# Side-chain substitutions in a minibinder against the ribonuclease P protein

The target was the protein component of ribonuclease P from an Alphaproteobacteria bacterium. In bacteria, this protein assists a catalytic RNA in processing the 5′ ends of transfer RNA precursors.

Target sequence: MGRKLETLKVRTDFLRVAGGGRRAAGRGLVVQAAPRPHQPSGAARIRVGFTASRKVGNAVVRNRAKRRLRAAAASVLPALGQPGTDYVLIARAGTADRPFAELVADLEAALRRIGGGGAPRPSGAGRASLSHEASGEAHQARH

The site combined helices, strands and loops, and was rich in arginine and lysine. The starting design was a 64-residue minibinder that approached it mainly through the first of three helices.

Starting sequence: PDEEFDDLVDEFIEFLVDNPDIKKSIIEKMKREIYDFEKAKTDEEKEVVIEIFENYLERQKAKQ

Predicted complex (target, then binder):
């Protein structure tokens, strides 16, 4: 049924996914996804990494947020993650305190938006009204 | 020093998410700093990279 999850640990892999990947945002997280480079044939494994900036809170809050995202990923990605894909889950200010079922629902919804086909979609409400996102999404579409 | 650097890299990742049109040269600069941090053998060398990374990131954020 689901894929076995590996942890994404290499810092430059996080940057590759952030700089060139698809993304979707929910209330409790942002999800980014990119194909895993140099995947040989065989089992198509999923890797997932977690980030939490200082905007999320102090070290205790950031660690709690990452633990909660890791648990949500373990619950969802084996069944809903695309084989051979690297994911980065990015904490938001409310991640540490959001009900866990809602974090799971956020991740499920974000994965469906990423896997809906076609060009990557911008995150946030009213994309046309957010000038900075518009520029970045246009560049990602160059892929 | 490793925890502090991980926090800075997390901030840069969030910055990239918020600024998807950022120049590739900025990303390449930060990749070089990550390489230098991972190659560093002493805490003093790591602290230098942390300082460089943090100052550059703050400068880029101020431009946005």
């Amino acid at each position: 049924m689901g894929r076995k999850l590996e942890t994404l640990k290499v810092r430059t892999d996080f940057l590759r996914v952030a700089g060139g990947g698809r993304r979707a945002a929910g209330r409790g997280l942002v999800v980014q996804a990119a194909p895993r480079p140099h995947q040989p044939s065989g089992a198509a494994r999923i890797r997932v990494g977690f980030t939490a900036s200082r905007k999320v809170g102090n070290a205790v809050v950031r660690n709690r947020a990452k633990r909660r995202l890791r648990a949500a990923a373990a619950s969802v990605l084996p069944a809903l993650g695309q084989p051979g894909t690297d994911y980065v889950l990015i904490a938001r200010a409310g991640t540490a305190d959001r009900p866990f079922a809602e974090l799971v629902a956020d991740l499920e919804a974000a994965l469906r938006r990423i896997g809906g086909g076609g060009a990557p979609r911008p995150s946030g409400a009213g994309r046309a009204s957010l000038s900075h996102e518009a520029s970045g999404e246009a560049h990602q579409a160059r892929h | 020093p490793d925890e502090e650097f991980d926090d800075l890299v997390d901030e840069f990742i969030e910055f990239l998410v918020d600024n998807p049109d950022i120049k590739k040269s900025i990303i390449e600069k930060m990749k070089r700093e990550i390489y230098d941090f991972e190659k560093a053998k002493t805490d003093e060398e790591k602290e230098v990279v942390i300082e460089i990374f943090e100052n550059y990131l703050e400068r880029q954020k101020a431009k946005q």

All structures and binding effects described here were computed, not measured, and may be mistaken. Each trial modified the incumbent, the best design up to that point, and was compared with it. Target residues are labelled as such; all others belong to the binder.

## Helix 1 and the adjoining part of helix 2

Trial 1 introduced Glu11Asp/Val17Ala into helix 1. Glu11 had rested against target Ser53 and formed a salt bridge with target Arg54, while Val17 lay against target Arg23 and hydrogen-bonded to it through its backbone. Predicted binding was enhanced, and the variant became the incumbent. Asp11 kept the salt bridge and added a hydrogen bond to the backbone of target Arg54, Ala17 retained the backbone bond, and Lys31 reached target Leu15. The shorter acid may have fitted more closely, although neither substitution could be credited separately.

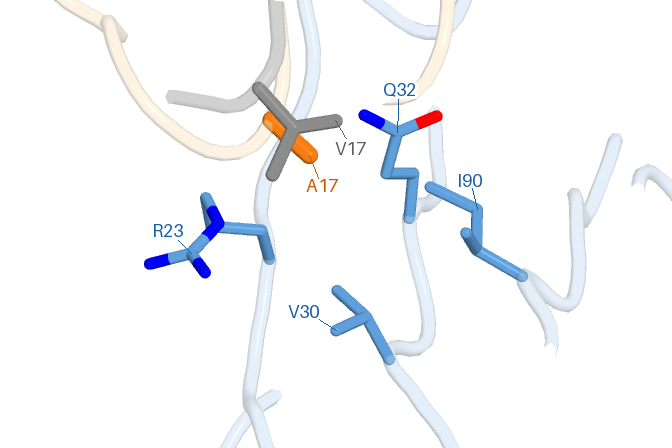
Val17Ala beside target Arg23, Val30, Gln32 and Ile90, with the old side chain gray, the new one orange and target residues blue. In every panel, a dashed line is a polar contact in that particular model; some don't hold up in repeat predictions, and the text doesn't count them.

Trial 2 made Met30Leu in helix 2, where the methionine only grazed target Leu15. Bearing this substitution, the binder was predicted to bind much less strongly, and no reliable arrangement of the complex emerged. So marginal a contact did not explain the loss; the branched leucine may have disturbed the binder's own packing.

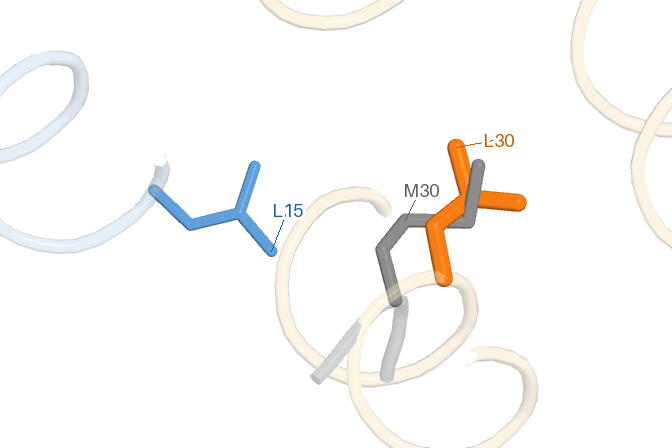
Met30Leu near target Leu15.

Trial 3 combined Ile13Lys/Ala17Leu. Ile13 had nestled among target Phe14, Leu15, Thr51 and Ile90, and Ala17 held the backbone bond to target Arg23. The model indicated severely impaired binding and could not place the binder with confidence. A charge in a largely nonpolar patch was a plausible cause, but so was added bulk at position 17.

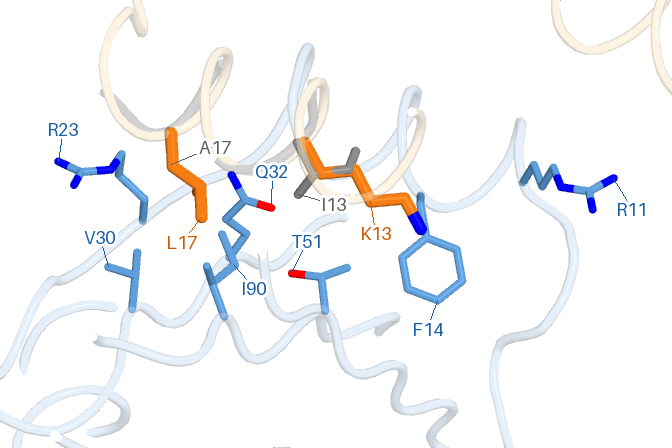
Ile13Lys/Ala17Leu laid onto the earlier design's pose, with target Arg11, Phe14, Arg23, Val30, Gln32, Thr51 and Ile90.

## Contacts around target Arg11, Leu15 and Arg54

In trial 4 the binder was changed by Asp7Gln, at a helix 1 residue that touched target Arg54 and paired with the charge of target Arg62. What followed was an enhancement of predicted binding, and Gln7 was carried forward. The glutamine lay along both arginines and hydrogen-bonded to target Arg62 and the backbone of target Ala52. Its longer reach and its amide, which both donates and accepts hydrogen bonds, apparently outweighed the lost salt bridge.

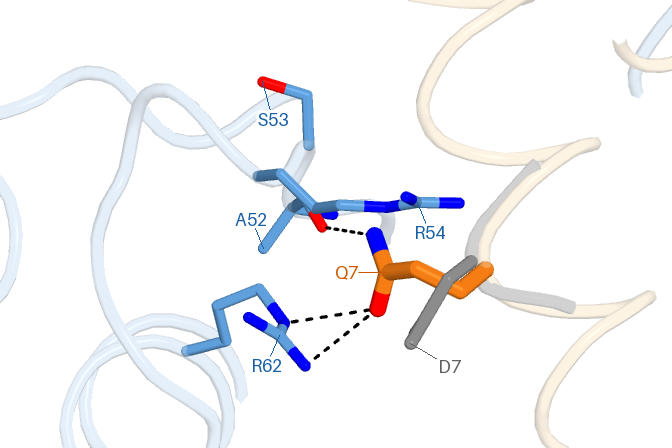
Asp7Gln among target Ala52, Ser53, Arg54 and Arg62.

Trial 5 tested Lys31Ile in helix 2, where the lysine leaned on target Thr12 and Leu15. With this substitution the binder was expected to bind far more weakly, and its position became uncertain. The former contacts offered no clear reason, since isoleucine would ordinarily suit a leucine neighbour.

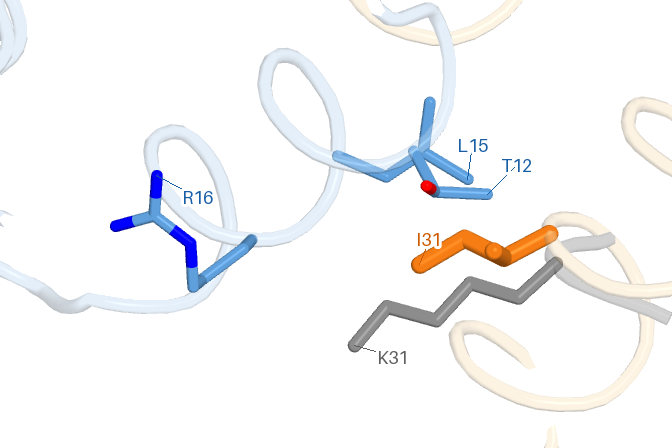
Lys31Ile laid onto the earlier design's pose, near target Thr12, Leu15 and Arg16.

Trial 6 applied Asp6Trp to a helix 1 residue that formed a salt bridge with target Arg11. The model returned greatly impaired binding. Trp6 and Val9 settled against that arginine and Asp10 paired with it, but Phe5 lost touch with it and Asp10 left target Ala52. Replacing a small acid with a bulky ring seemed to have rearranged the neighbouring contacts unfavorably.

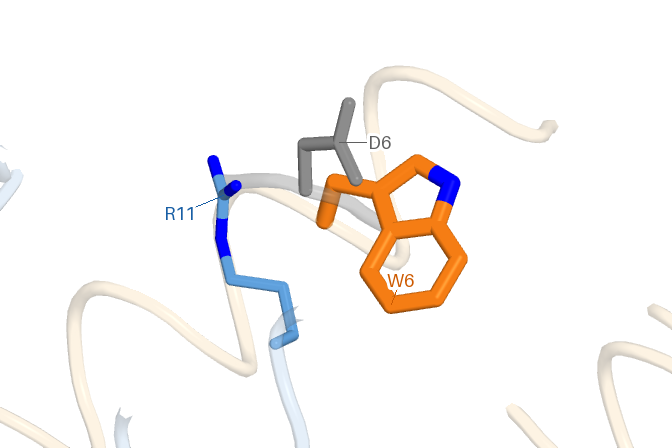
Asp6Trp beside target Arg11.

Trial 7 changed the binder by Asp2Glu/Lys31Ile. Asp2, at the start of helix 1, had scarcely reached target Arg11, and Lys31 still met target Thr12 and Leu15. Computed binding improved, and both substitutions entered the incumbent. Glu2 formed a salt bridge with target Arg11 and Ile31 contacted target Leu15, although Glu14 lost a salt bridge to target Lys55. Because Lys31Ile alone had fared badly on the same background, the longer acid probably made the difference. Whether the isoleucine helped or was merely tolerated remained unknown.

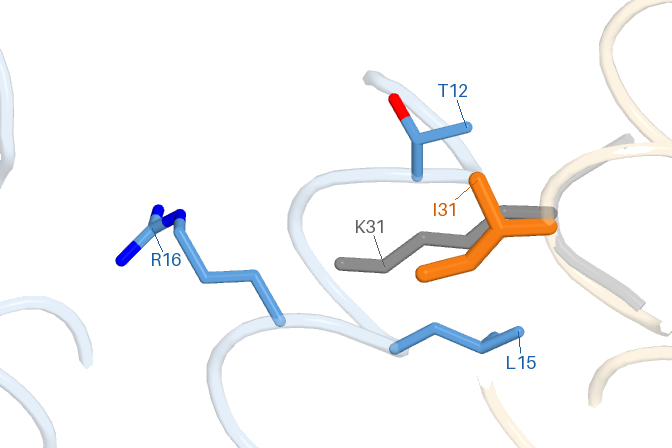
Lys31Ile near target Thr12, Leu15 and Arg16.

Trial 8 made Asp11Asn. The aspartate had touched target Ser53 and engaged target Arg54 through both a salt bridge and a hydrogen bond to its backbone. Bearing asparagine, the binder was predicted to bind far less strongly, with no dependable placement. Since the two side chains are nearly the same size, the negative charge appeared to be what mattered.

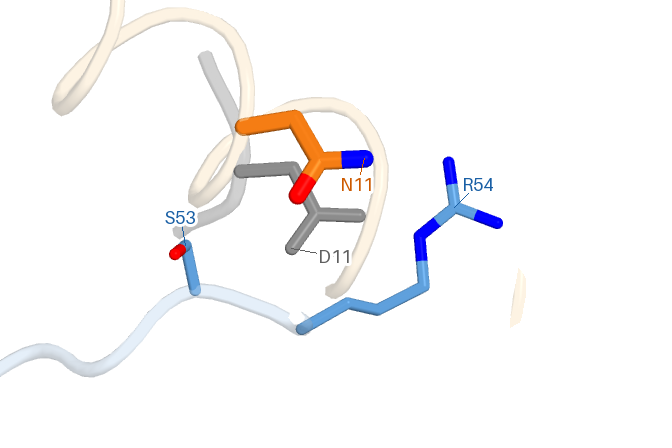
Asp11Asn beside target Ser53 and Arg54.

Trial 9 introduced Phe5Met, replacing a helix 1 ring that lay against target Arg11. The model gave improved binding, and Met5 was retained. Methionine preserved the contact, while Val9 and the backbone of Glu2 also engaged the arginine. A slimmer, flexible side chain may have let this end of the helix sit closer.

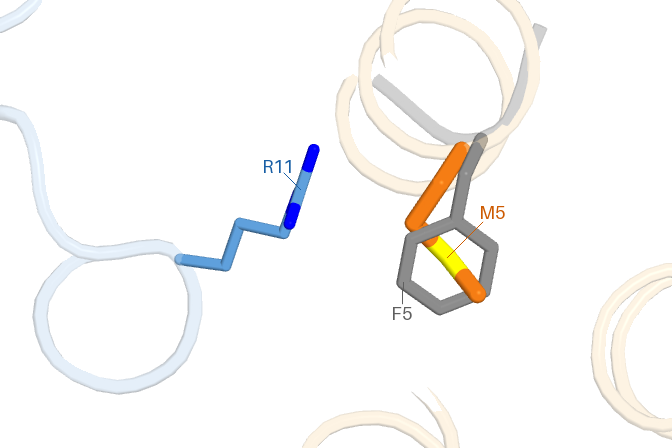
Phe5Met against target Arg11.

## The target-facing side of helix 1

In trial 10 the binder was changed by Met5Trp/Ile13Glu. Met5 had rested on target Arg11, and Ile13 on target Phe14, Leu15, Thr51 and Ile90. A large impairment of predicted binding followed, without a credible bound structure. Either crowding by the tryptophan or burial of the glutamate's charge could have been responsible.

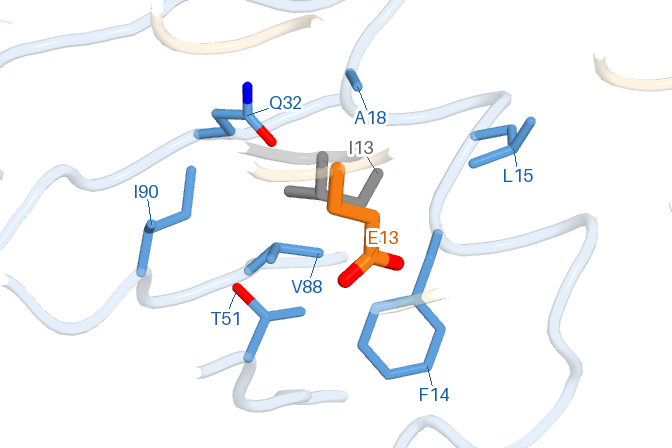
Ile13Glu laid onto the earlier design's pose, among target Phe14, Leu15, Ala18, Gln32, Thr51, Val88 and Ile90.

Trial 11 paired Asp11Tyr/Ala17Glu, altering the acid that engaged target Ser53 and Arg54 and the alanine bonded through its backbone to target Arg23. So modified, the binder was expected to bind much more weakly, and its location was unresolved. Removal of the charge at position 11 would account for this, as with asparagine, leaving the effect of Glu17 undetermined.

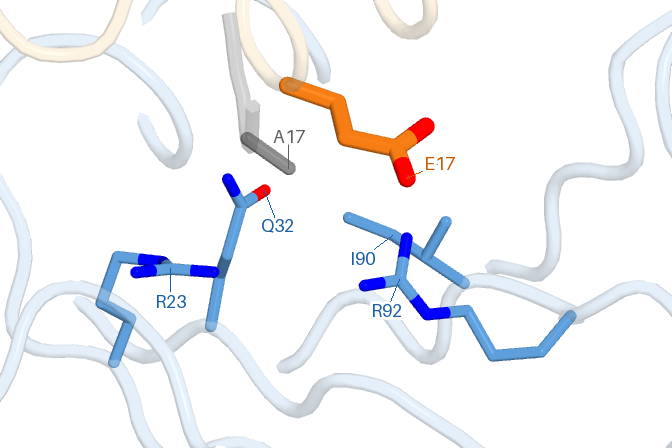
Ala17Glu laid onto the earlier design's pose, near target Arg23, Gln32, Ile90 and Arg92.

Trial 12 examined Met5Trp alone, again replacing the methionine against target Arg11. Modelled binding was greatly impaired, and no trustworthy complex formed. The order of methionine, phenylalanine and tryptophan suggested that bulk was increasingly costly here. Tryptophan thus sufficed to explain trial 10, which therefore said little about Glu13.

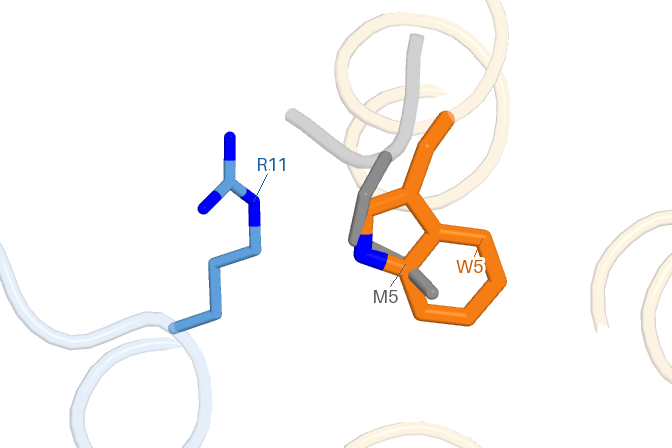
Met5Trp beside target Arg11.

Trial 13 changed the binder by Gln7Met. The glutamine had contacted target Arg54 and hydrogen-bonded to target Arg62 and the backbone of target Ala52. Predicted binding fell steeply. Met7 touched only target Arg54; Asp10 lost its bonds to target Ala52 and Lys66, and Asp11 withdrew from target Ser53. Similar length without the amide was apparently insufficient to hold these neighbours in place.

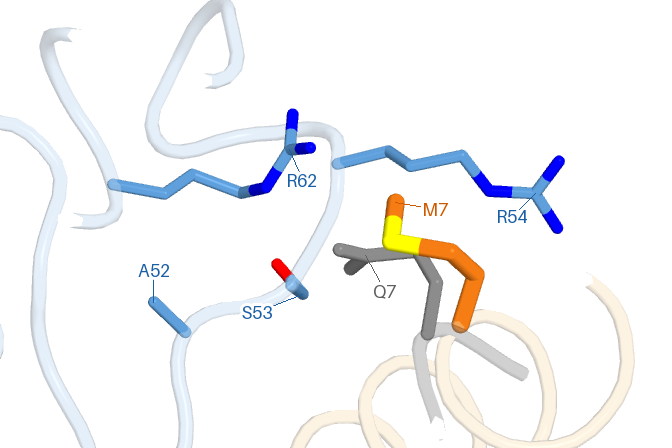
Gln7Met among target Ala52, Ser53, Arg54 and Arg62.

## Helix 2, helix 1 and the connecting loop

Trial 14 made Tyr35Lys in helix 2, where the tyrosine lay against target Thr12. Bearing this substitution, the binder was predicted to bind more strongly, and it became the incumbent. Lys35 merely brushed target Ala134, so direct contacts did not explain the gain. A flexible, charged side chain may simply have suited the interface's edge.

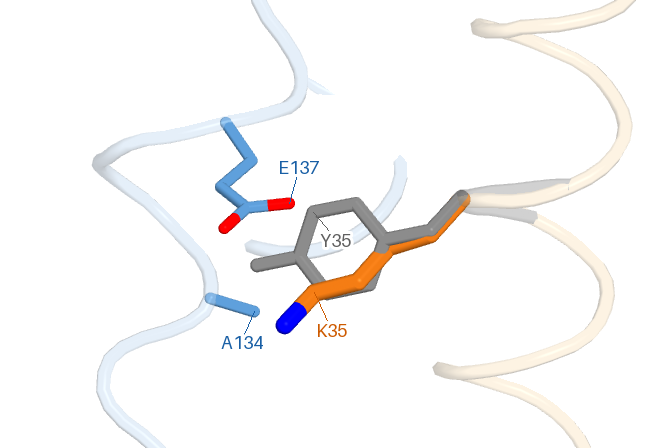
Tyr35Lys near target Ala134 and Glu137, with the old binder laid onto the new pose.

Trial 15 tested Ile27Arg, at a helix 2 residue in faint contact with target Leu15 and Gly19. The model indicated impaired binding. Arg27 hydrogen-bonded to the backbone of target Gly19, but the binder shifted. New contacts arose, including Val9 with target Leu15 and Pro20 with target Arg23, while Ile13, Leu16 and Ile34 parted from target Leu15, Ala18 and Arg11, respectively. The gains apparently did not repay the lost packing.

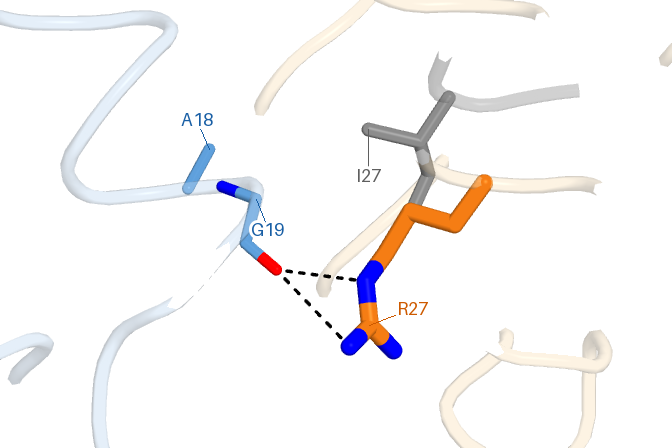
Ile27Arg near target Ala18 and Gly19, with the old binder laid onto the new pose.

In trial 16 the binder was changed by Glu14Val. In the incumbent, this helix 1 glutamate hydrogen-bonded to target Ser53 and formed salt bridges with target Lys55 and Arg92. A large loss of predicted binding followed. Val14 touched only the serine, and the binder moved: Asp18 switched from target Arg92 to Lys55, Leu16 left target Ala18, and Glu54 in helix 3 released target Arg54. A short nonpolar residue presumably could not replace an acid bridging these basic side chains.

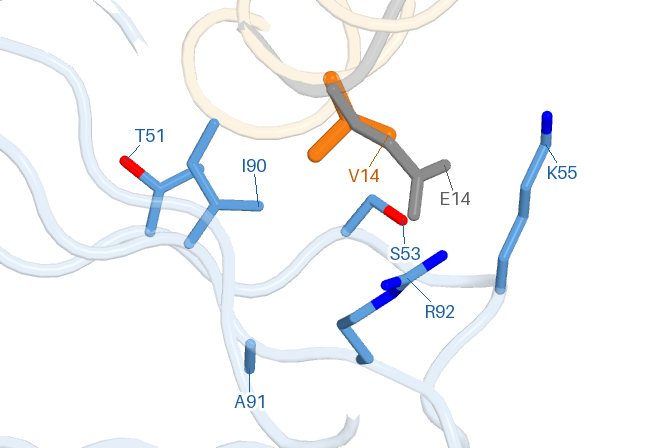
Glu14Val among target Thr51, Ser53, Lys55, Ile90, Ala91 and Arg92.

Trial 17 applied Phe37Ile to the helix 2 ring that rested on target Arg11. With isoleucine, the binder was expected to bind far less strongly. Ile37 kept no consistent contact with the target, suggesting that the ring's reach, and perhaps its affinity for a cationic side chain, had been important.

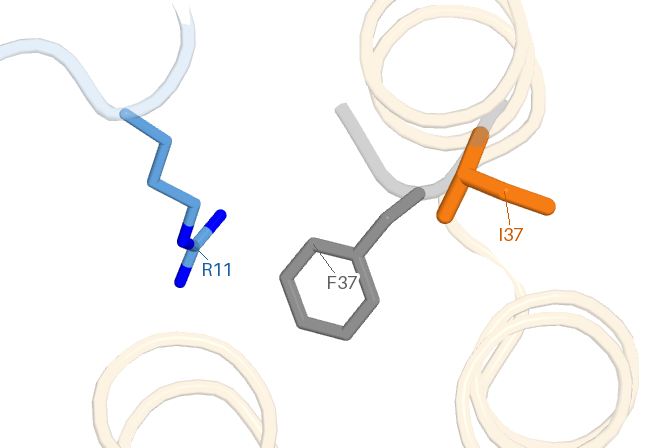
Phe37Ile near target Arg11.

Trial 18 combined Glu2Gly/Gln7Phe. Glu2 had held target Arg11 through its charge and its backbone, while Gln7 engaged target Ala52, Arg54 and Arg62. Computed binding was severely impaired. Gly2 kept only the backbone bond, and Phe7 touched only target Arg54. The binder shifted, bringing Ile27 onto target Gly19 but separating Asp11 from target Ser53 and Glu54 from target Arg54. Both substitutions removed polar interactions, and their shares could not be separated.

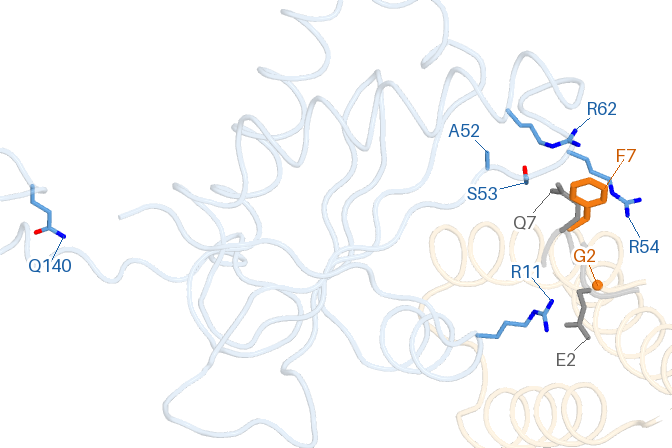
Glu2Gly/Gln7Phe with target Arg11, Ala52, Ser53, Arg54, Arg62 and Gln140.

Trial 19 changed the binder by Pro20Met, in the loop after helix 1, where the proline had no lasting target contact. Predicted binding declined sharply. Met20 made none either, yet the binder moved, breaking the salt bridges from Glu14 to target Arg92 and from Glu54 to target Arg54. Proline's rigidity may have helped to orient the helices.

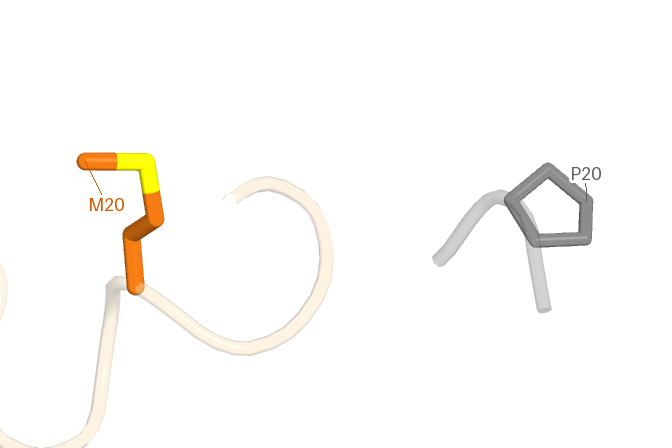
Pro20Met with the old binder laid onto the new pose, with no target residue close enough to be drawn.

## The resulting interface

The best design overall came from trial 14 and carried Asp2Glu/Phe5Met/Asp7Gln/Glu11Asp/Val17Ala/Lys31Ile/Tyr35Lys. It was predicted to bind far better than the starting design, with a confidently modelled interface.

Final sequence: PEEEMDQLVDDFIEFLADNPDIKKSIIEKMIREIKDFEKAKTDEEKEVVIEIFENYLERQKAKQ

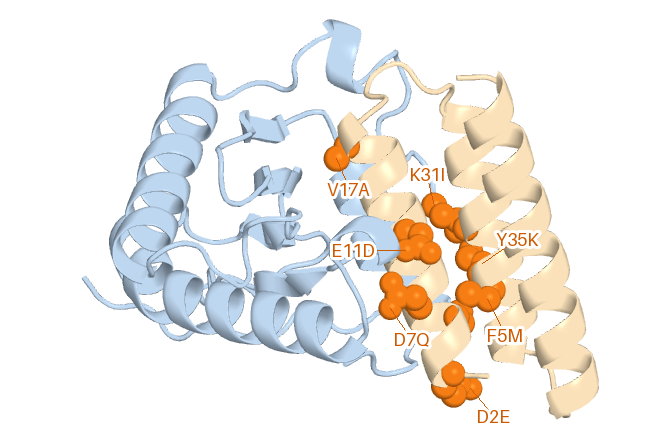
The whole final complex, with the target pale blue, the binder pale orange and the side chains that differ from the start as orange spheres.

The predictions favored acids placed to meet the target's basic residues: Glu2 and Asp6 at target Arg11, Asp11 at target Arg54, and Glu14 between target Lys55 and Arg92. Asp10, Asp18, Glu38 and Glu54 supplied further salt bridges but were never varied. At position 7, a hydrogen-bonding glutamine was preferred to either aspartate or a nonpolar residue.

Target Arg11 also served as a packing surface, best met by a flexible methionine at position 5 and an aromatic ring at position 37. Phe12, Ile13, Leu16, Ile31 and Ile34 covered the patch around target Leu15 and Ala18. Nonpolar side chains appeared appropriate there, although Ile13 was never changed alone and Ile31 was favored only alongside Glu2. Alanine sufficed at position 17, which bonded through its backbone, and lysine was preferred to tyrosine at position 35.

The predictions argued against tryptophan at position 5 or 6, arginine at 27, and removal of the charge at 11 or 14. They also favored keeping Pro20 and Met30, which had little or no contact with the target but may have maintained the shape that presented the other residues to it.